# Substitutions in an antibody against a HipA N-terminal domain

How can an antibody cover a surface that is partly oily and partly acidic? This site, on a HipA N-terminal domain-containing protein from Actinomycetes, combines helical leucines, tyrosine-bearing strands and loops carrying aspartates. Nonpolar groups favor burial, whereas buried charges need partners to replace the water they lose.

Target: MTDLEALRRVRGADVYKAGCLAASITRAKGGGTEFAYLPGYSGDPVASTLPVDAAPVISASGSVPAFFAGLLPEGHRLTVLRRAVKTSVNDELSLLLAVGADAPGDVQVYPSADSS

Starting antibody Fv: VH: DVQLQESGPSLVKPSQTLSLTCSVTGDYLYVLPKSWIRKFPGNRLEYMGFVKYSGSTNYNPSLKSRISITRDTSKNQYYLDLNSVTTEDTATYYCANFPFAYWGQGTLVTVSA VL: DIVLTQSPATLSVTPGNSVSLSCRASQSIDPQLHWYQQKSHESPRLLIKYASKLLSGIPSRFSGSGSGTDFTLSINSVETEDFGMYFCQQEYKNKYTFGGGTKLEIK

Computed backbone of the complex, before any changes:
């Protein structure tokens, strides 16, 4: 898919919990990401490790919080995905954006509409 | 850049199946679900359903017995089939991404004997 | 089922004046509410998502507020290009419904 490499230029993601927009993940300075609940969000936590009233979570160098990293494929499927996104470095947000809309369970992740 | 374009017949007879195509051009936007939304005479908007890249669907419960939304990822095309139409299905039909930030121009479909 | 009630149905305004458009939900929807503009013969255009977040490229005279059941779209110093239909839309718990719309027209 020639268009998947464009995900490396997407700056942010919308995180849905149980069909409600709950949080964002954005690229941070230094190559990591920031996860933060949206102001006014009062639904369930995205994960038990990500409580609603917690401060934003900064993840280092190419990473997303562990819950989201757990949504990525493993083994051969991860290798195929990295090739399709054309990333030679760890860029978990780009990988998450490629698969997040179809993630099993009640958490989905979409490229943010205002990040173009 | 993103473009969505609806195509299909402008006139359909009652009891027939309304079939429309949404053709999409743009970068990564095929990983976003594609939705059908219609606007009735009188300006009421109704969400009909969407299909994810994987083929999984979400349908408005009021239409679930009559609607099918499918896709052909090799053509980047998305299809609406609405069975057993009546004159109350006369509307302008839009395809849009989910979230509903990018919309096609819309196509008017009249259901008339 | 969540019903969105928009008021007024029609709002006449002289350019330069400010207006507020109301959207009321039949139950609490958190800030899971979005605002669209639709001008004659055009497709809907997303202005504001999750009650108050203005999209890139939308003029700063537009703003949104509210939570729970009561939401407001405000336009400071209405310009002639702002006339048209405005719709609110909710996406609470995988349900997607639109309000009936408010027509903003020149006084």
């Amino acid at each position: 898919m020639t268009d998947l490499e464009a995900l490396r230029r997407v700056r942010g993601a919308d995180v849905y919990k149980a069909g409600c927009l709950a949080a964002s993940i954005t690229r941070a300075k230094g190559g990591g990401t920031e996860f933060a609940y949206l102001p006014g969000y009062s639904g369930d936590p995205v994960a038990s490790t990500l409580p609603v009233d917690a401060a934003p979570v900064i993840s280092a160098s190419g990473s997303v919080p562990a819950f989201f990293a757990g949504l990525l494929p493993e083994g051969h499927r991860l290798t195929v995905l990295r090739r399709a996104v054309k990333t030679s470095v760890n860029d978990e947000l780009s990988l998450l954006l490629a698969v997040g809309a179809d993630a099993p369970g009640d958490v989905q992740v979409y490229p943010s509409a205002d990040s173009s | 850049d993103v473009q969505l374009q609806e195509s299909g017949p402008s006139l359909v007879k009652p009891s027939q199946t309304l079939s429309l195509t949404c053709s999409v051009t743009g970068d990564y936007l095929y990983v976003l679900p594609k939705s059908w939304i219609r606007k009735f005479p009188g300006n009421r908007l109704e969400y009909m359903g969407f299909v994810k890249y994987s083929g999984s669907t979400n349908y408005n419960p009021s239409l679930k017995s009559r609607i099918s939304i499918t896709r052909d990822t090799s053509k980047n095309q998305y299809y609406l089939d609405l069975n057993s139409v009546t004159t109350e299905d006369t509307a302008t039909y839009y395809c849009a991404n989910f979230p509903f930030a990018y919309w096609g121009q819309g196509t008017l479909v009249t259901v008339s004997a | 089922d969540i019903v969105l009630t928009q008021s007024p149905a029609t709002l006449s305004v002289t350019p330069g004046n400010s207006v507020s458009l109301s959207c009321r939900a039949s139950q609490s929807i958190d800030p899971q509410l979005h605002w669209y503009q639709q001008k004659s013969h055009e497709s809907p255009r997303l202005l504001i998502k999750y009650a108050s977040k203005l999209l890139s490229g939308i003029p700063s005279r537009f703003s949104g507020s509210g939570s729970g059941t009561d939401f407001t779209l405000s336009i400071n110093s209405v310009e002639t290009e702002d006339f048209g239909m405005y719709f609110c839309q909710q996406e609470y718990k995988n349900k997607y419904t639109f309000g009936g719309g408010t027509k903003l027209e020149i006084k």

All structures and binding changes here came from a computer model's assessment of each interface, and none was measured. Residues are numbered sequentially along each chain, not by an antibody convention. Each variant was built on and compared with the working design, the best one up to that point.

## Heavy Val31 to Trp

Heavy Val31, in CDR-H1, lightly brushed target Leu4, Leu97, Ala98, Ala101 and Pro111. Tryptophan was predicted to destabilize the complex severely and was discarded. The model could not place this variant reliably, but an indole may be too large for that nonpolar recess.

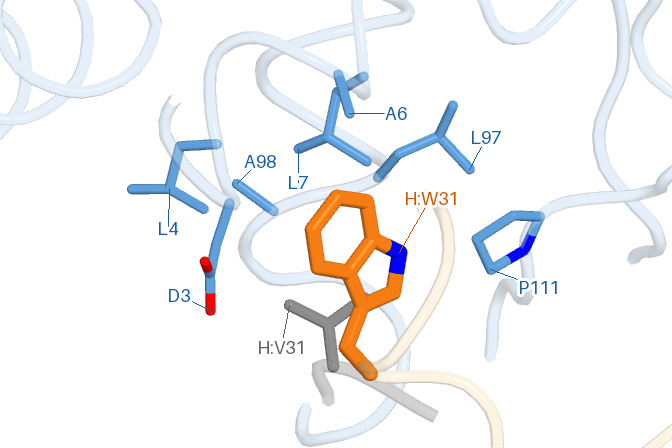
Heavy Val31 to Trp near target Leu4, Leu97, Ala98 and Pro111, with the old side chain gray, the new one orange and target residues blue. In every panel, a dashed line is a polar contact in that particular model; only those that persist from model to model count as bonds in the text.

## Heavy Tyr30 to Leu and light Lys93 to Leu

Heavy Tyr30 rested against target Leu4, while light Lys93, in CDR-L3, touched target Cys20 and formed a backbone hydrogen bond with Gly19. Predicted binding was far weaker, and the pair was dropped. Light Leu93 kept both contacts and heavy Leu30 met target Asp3, but heavy Tyr28 lost target Leu7 and Pro111. That loosening may have mattered, though neither substitution could be blamed individually.

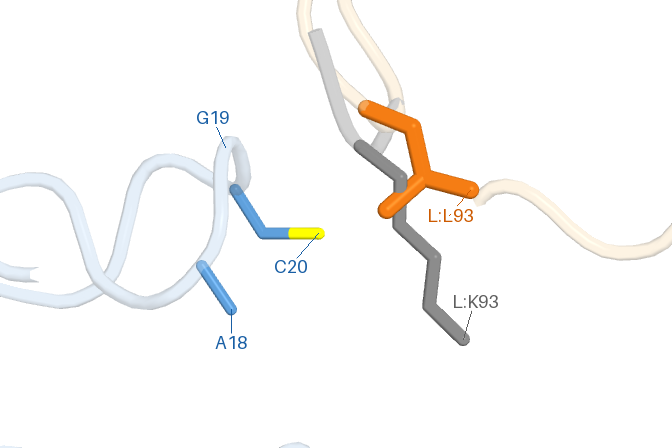
Light Lys93 to Leu beside target Ala18, Gly19 and Cys20.

## Heavy Lys52 to Met

In CDR-H2, heavy Lys52 hydrogen-bonded to the backbone of target Ala101 and lay against Asp102. The variant was predicted to bind much more weakly and was rejected. Its arrangement was uncertain, but methionine lacks both the hydrogen-bond donor and the positive charge that probably suited this acidic loop.

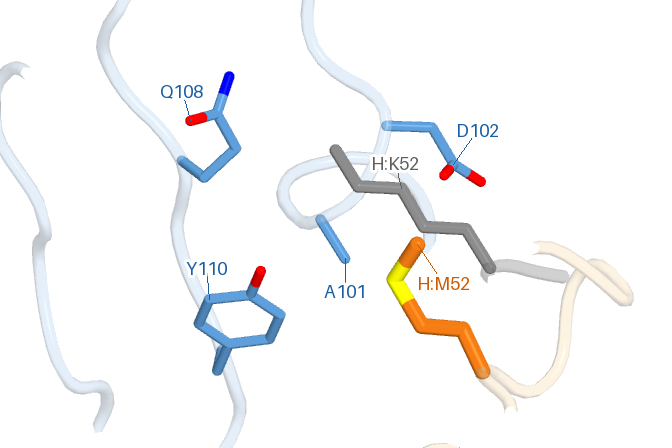
Heavy Lys52 to Met near target Ala101 and Asp102.

## Heavy Tyr28 to Arg

Heavy Tyr28 covered target Ala6, Leu7, Val10 and Pro111. Arginine was predicted to bind worse, so tyrosine stayed. The new side chain only grazed target Ala6, suggesting that a flexible, charged group was a poor cover for this hydrophobic patch.

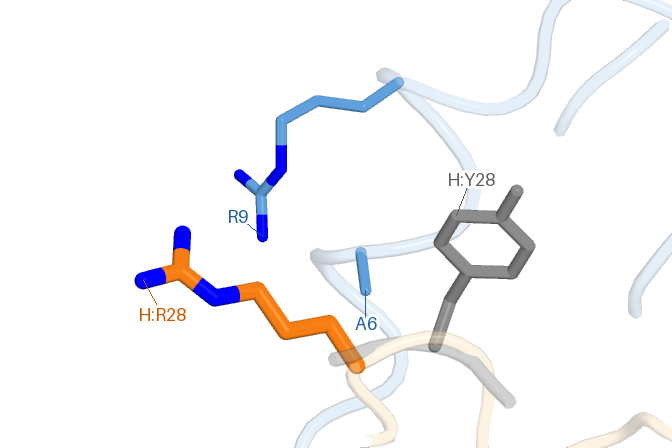
Heavy Tyr28 to Arg near target Ala6 and Arg9, with the old binder overlaid on the new pose.

## Heavy Tyr53 to Lys and light Lys95 to Arg

Heavy Tyr53 made glancing contact with target Asp102, and light Lys95 had no lasting partner. Together the substitutions were predicted to stabilize the complex, and both entered the working design. Contacts hardly changed. Heavy Lys53 may have benefited from the nearby acid, but its contribution was never isolated.

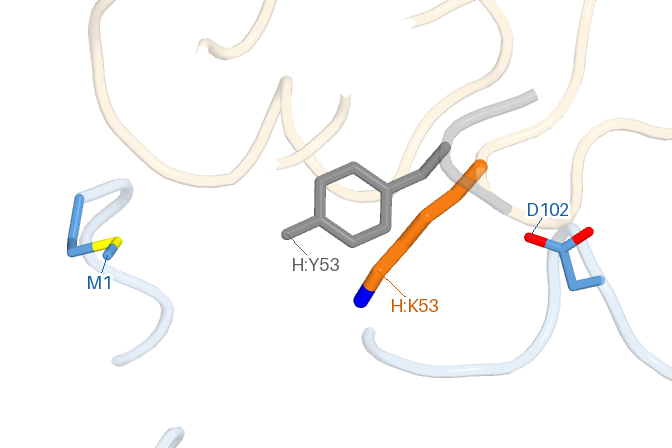
Heavy Tyr53 to Lys near target Met1 and Asp102.

## Heavy Tyr28 to Phe and light Glu91 to Gln

Heavy Tyr28 lay on its hydrophobic patch, and light Glu91 touched and hydrogen-bonded to target Tyr16. Predicted binding was essentially unchanged, and neither substitution was kept. Heavy Phe28 still reached target Leu7, Val10 and Pro111, and light Gln91 preserved the hydrogen bond, so the hydroxyl and the charge both appeared dispensable here.

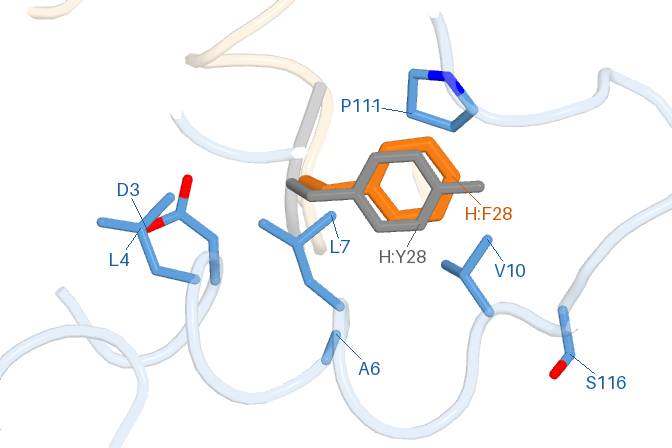
Heavy Tyr28 to Phe among target Ala6, Leu7, Val10 and Pro111.

## Heavy Tyr28 to Phe and heavy Lys52 to Gln

Heavy Tyr28 bridged the target's first helix and Pro111, while heavy Lys52 engaged target Ala101 and Asp102. This pair was predicted to bind more weakly and was set aside. Heavy Gln52 retained the contacts, but heavy Phe28 now only skimmed the helix. Since phenylalanine had been tolerated before, the lost positive charge was a plausible, unproven cause.

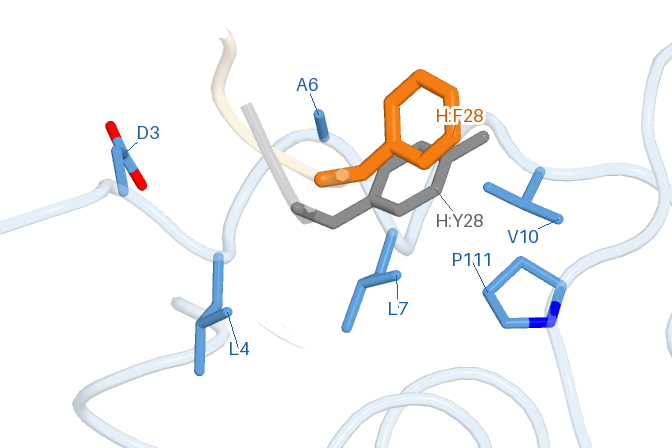
Heavy Tyr28 to Phe beside target Asp3, Ala6 and Leu7.

## Light Lys49 to His

In the working design, the framework residue light Lys49 hydrogen-bonded to target Ser112 and the backbone of Ala113. Histidine was predicted to bind more tightly and was adopted. It leaned against target Ala113 without those bonds. Perhaps a compact, mostly neutral ring cost less to bury than lysine.

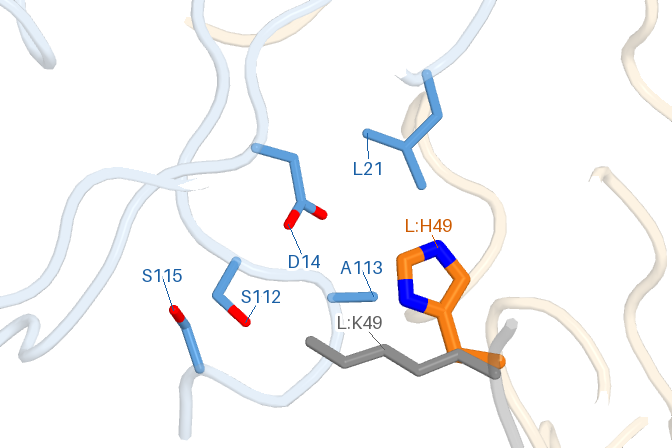
Light Lys49 to His near target Asp14, Ser112 and Ala113.

## Heavy Tyr28 to Asn

Heavy Tyr28 still spanned target Ala6, Leu7, Val10 and Pro111. Asparagine was predicted to destabilize the complex and was not retained. It held no persistent contact, probably being too short and polar to replace an aromatic ring.

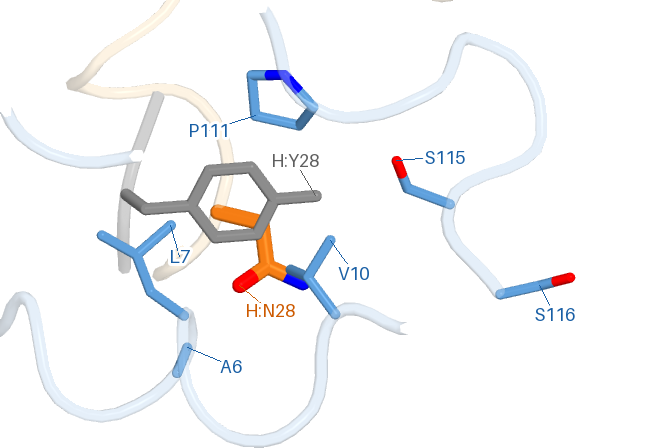
Heavy Tyr28 to Asn near target Ala6, Leu7, Val10 and Pro111.

## Light Ser56 to Lys and light Tyr92 to Thr

Light Ser56, in CDR-L2, hydrogen-bonded to target Asp114 through backbone and side chain, and light Tyr92 rested on target Cys20. Predicted binding was weaker, so both original residues remained. Light Lys56 kept a backbone bond but formed no salt bridge, while light Thr92 scarcely reached target Gly19 and Cys20. Losing either the serine's bond or the ring's coverage could have been responsible.

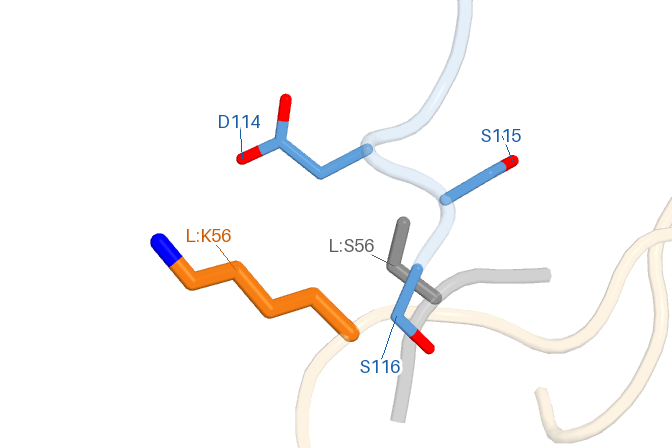
Light Ser56 to Lys beside target Asp114, Ser115 and Ser116.

## Heavy Tyr30 to Leu and light Ala51 to Val

Heavy Tyr30 now sat against target Thr2, and light Ala51 made no consistent target contact. The variant was predicted to bind better and became the working design. Heavy Leu30 met target Asp3, and light Val51 stayed clear of the target, which left the gain unexplained. The same leucine had appeared in a much poorer variant, so its companion substitution or the surrounding design seemed to matter.

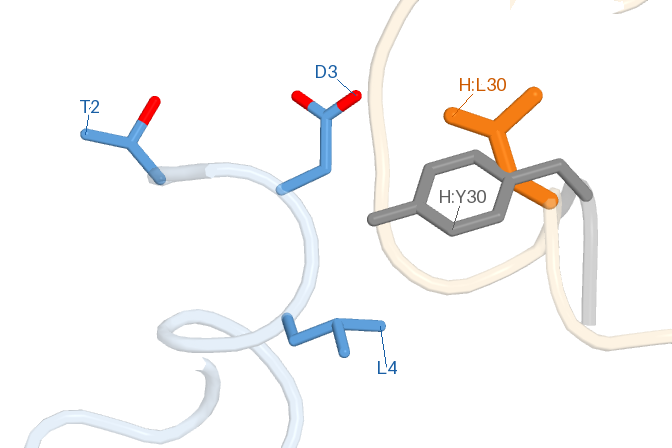
Heavy Tyr30 to Leu beside target Thr2, Asp3 and Leu4.

## Light Leu54 to Asp

The backbone of light Leu54 hydrogen-bonded to target Ser116. Aspartate left predicted binding about level and was not carried forward. The bond between backbones survived, and light Lys53 gained one to the backbone of target Ala113. Side-chain identity apparently counted for little here.

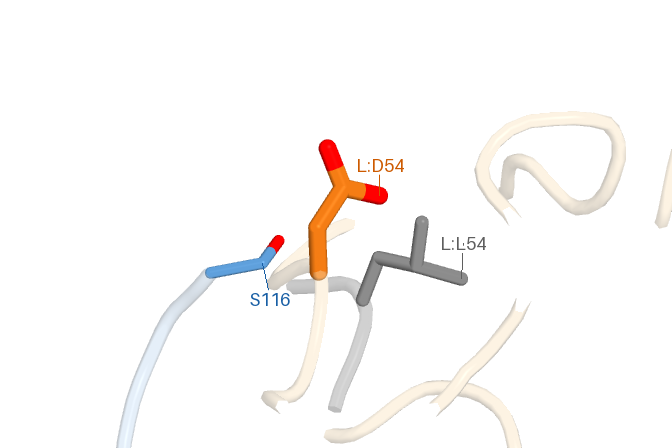
Light Leu54 to Asp beside target Ser116.

## Light Ser56 to Leu

Light Ser56 now touched target Asp114 and bonded to it backbone to backbone. Leucine made no appreciable difference to predicted binding, and serine stayed. Both contacts persisted, as expected if the main chain did most of the work.

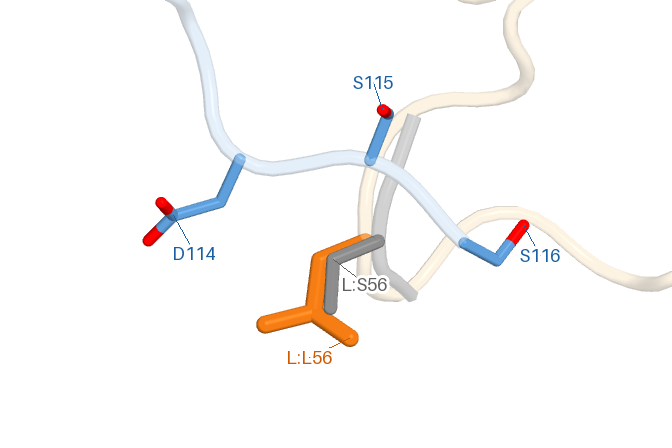
Light Ser56 to Leu beside target Asp114, Ser115 and Ser116.

## Heavy Phe98 to Asn and light Leu55 to Ser

Heavy Phe98, in CDR-H3, lay against target Tyr110, and light Leu55 brushed target Asp114, Ser115 and Ser116. Predicted stability was much the same, and the pair was not adopted. Heavy Asn98 only grazed Tyr110, light Ser55 lost contact, and the backbone bonds to target Asp114 and Ser116 disappeared. These contacts may have been worth little, or offset by heavy Asp27 reaching target Ala6.

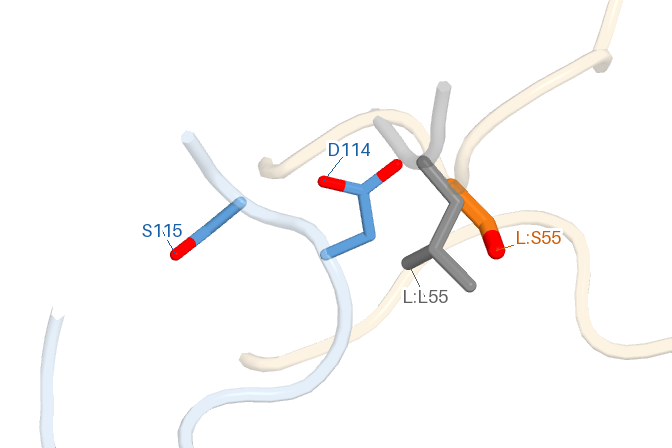
Light Leu55 to Ser near target Asp114 and Ser115.

## Light Tyr50 to Arg

Light Tyr50, in CDR-L2, hydrogen-bonded to target Asp14 and Tyr16 and pressed against both and Leu21. Arginine was predicted to bind worse and was rejected. It formed a salt bridge with Asp14 and kept Leu21, but lost Tyr16. The ion pair apparently could not replace a ring that supplied both packing and hydrogen bonds.

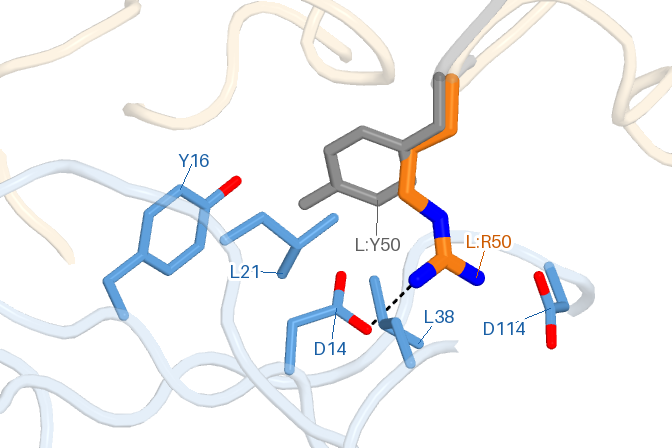
Light Tyr50 to Arg among target Asp14, Tyr16 and Leu21.

## Heavy Gly26 to Asn and light Tyr50 to Asn

Heavy Gly26 lay just within reach of target Asp3, while light Tyr50 engaged target Asp14, Tyr16 and Leu21. Predicted binding was much weaker, and the working design stood. Heavy Asn26 had no stable partner, and light Asn50 made only faint contacts with target Asp14, Leu21 and Leu38. Losing the tyrosine probably contributed, although replacing glycine could also have strained CDR-H1.

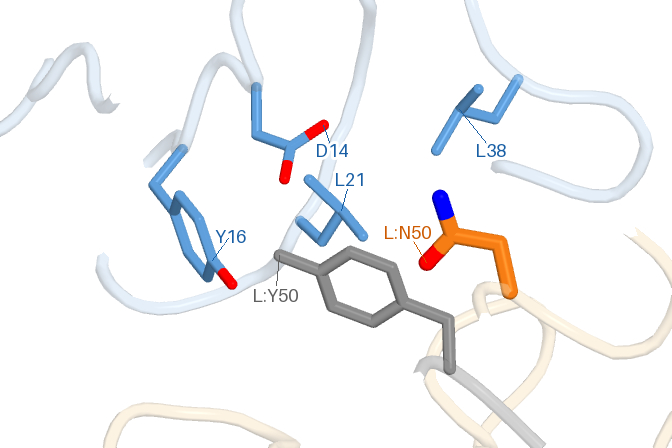
Light Tyr50 to Asn near target Asp14, Tyr16, Leu21 and Leu38.

## The resulting design

The best design carried heavy Tyr30 to Leu and Tyr53 to Lys, with light Lys49 to His, Ala51 to Val and Lys95 to Arg. It was predicted to bind far better than the starting antibody, with a confidently modelled interface.

Final antibody Fv: VH: DVQLQESGPSLVKPSQTLSLTCSVTGDYLLVLPKSWIRKFPGNRLEYMGFVKKSGSTNYNPSLKSRISITRDTSKNQYYLDLNSVTTEDTATYYCANFPFAYWGQGTLVTVSA VL: DIVLTQSPATLSVTPGNSVSLSCRASQSIDPQLHWYQQKSHESPRLLIHYVSKLLSGIPSRFSGSGSGTDFTLSINSVETEDFGMYFCQQEYKNRYTFGGGTKLEIK

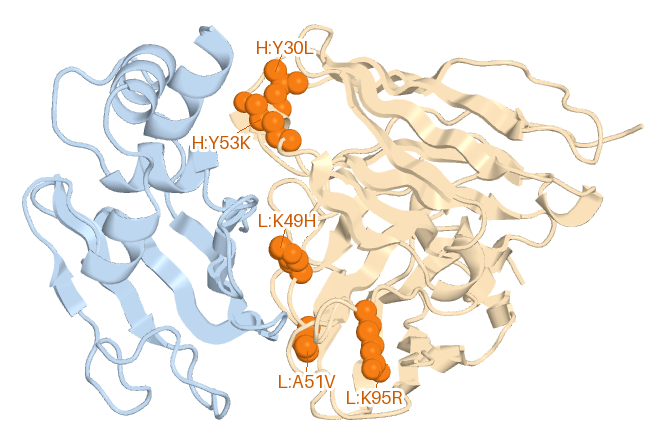
The final complex, with the target pale blue, the binder pale orange and side chains differing from the start as orange spheres.

## What this target wants from a binder

The predictions favored aromatic rings at two positions: heavy 28, over target Ala6, Leu7, Val10 and Pro111, and light 50, where tyrosine also hydrogen-bonded to target Asp14 and Tyr16. They favored a small nonpolar residue at heavy 31, lysine at heavy 52 beside target Ala101 and Asp102, and histidine over lysine at light 49.

Evidence from paired substitutions was less direct, but was consistent with lysine at heavy 53, a hydrogen-bonding side chain at light 91 and a ring at light 92. Light 54 and 56 met the target's tail mainly through backbone and tolerated some variation.

The predictions argued against great bulk at heavy 31, removing the charge at heavy 52, and exchanging the rings at heavy 28 or light 50 for arginine or asparagine, even when a salt bridge resulted.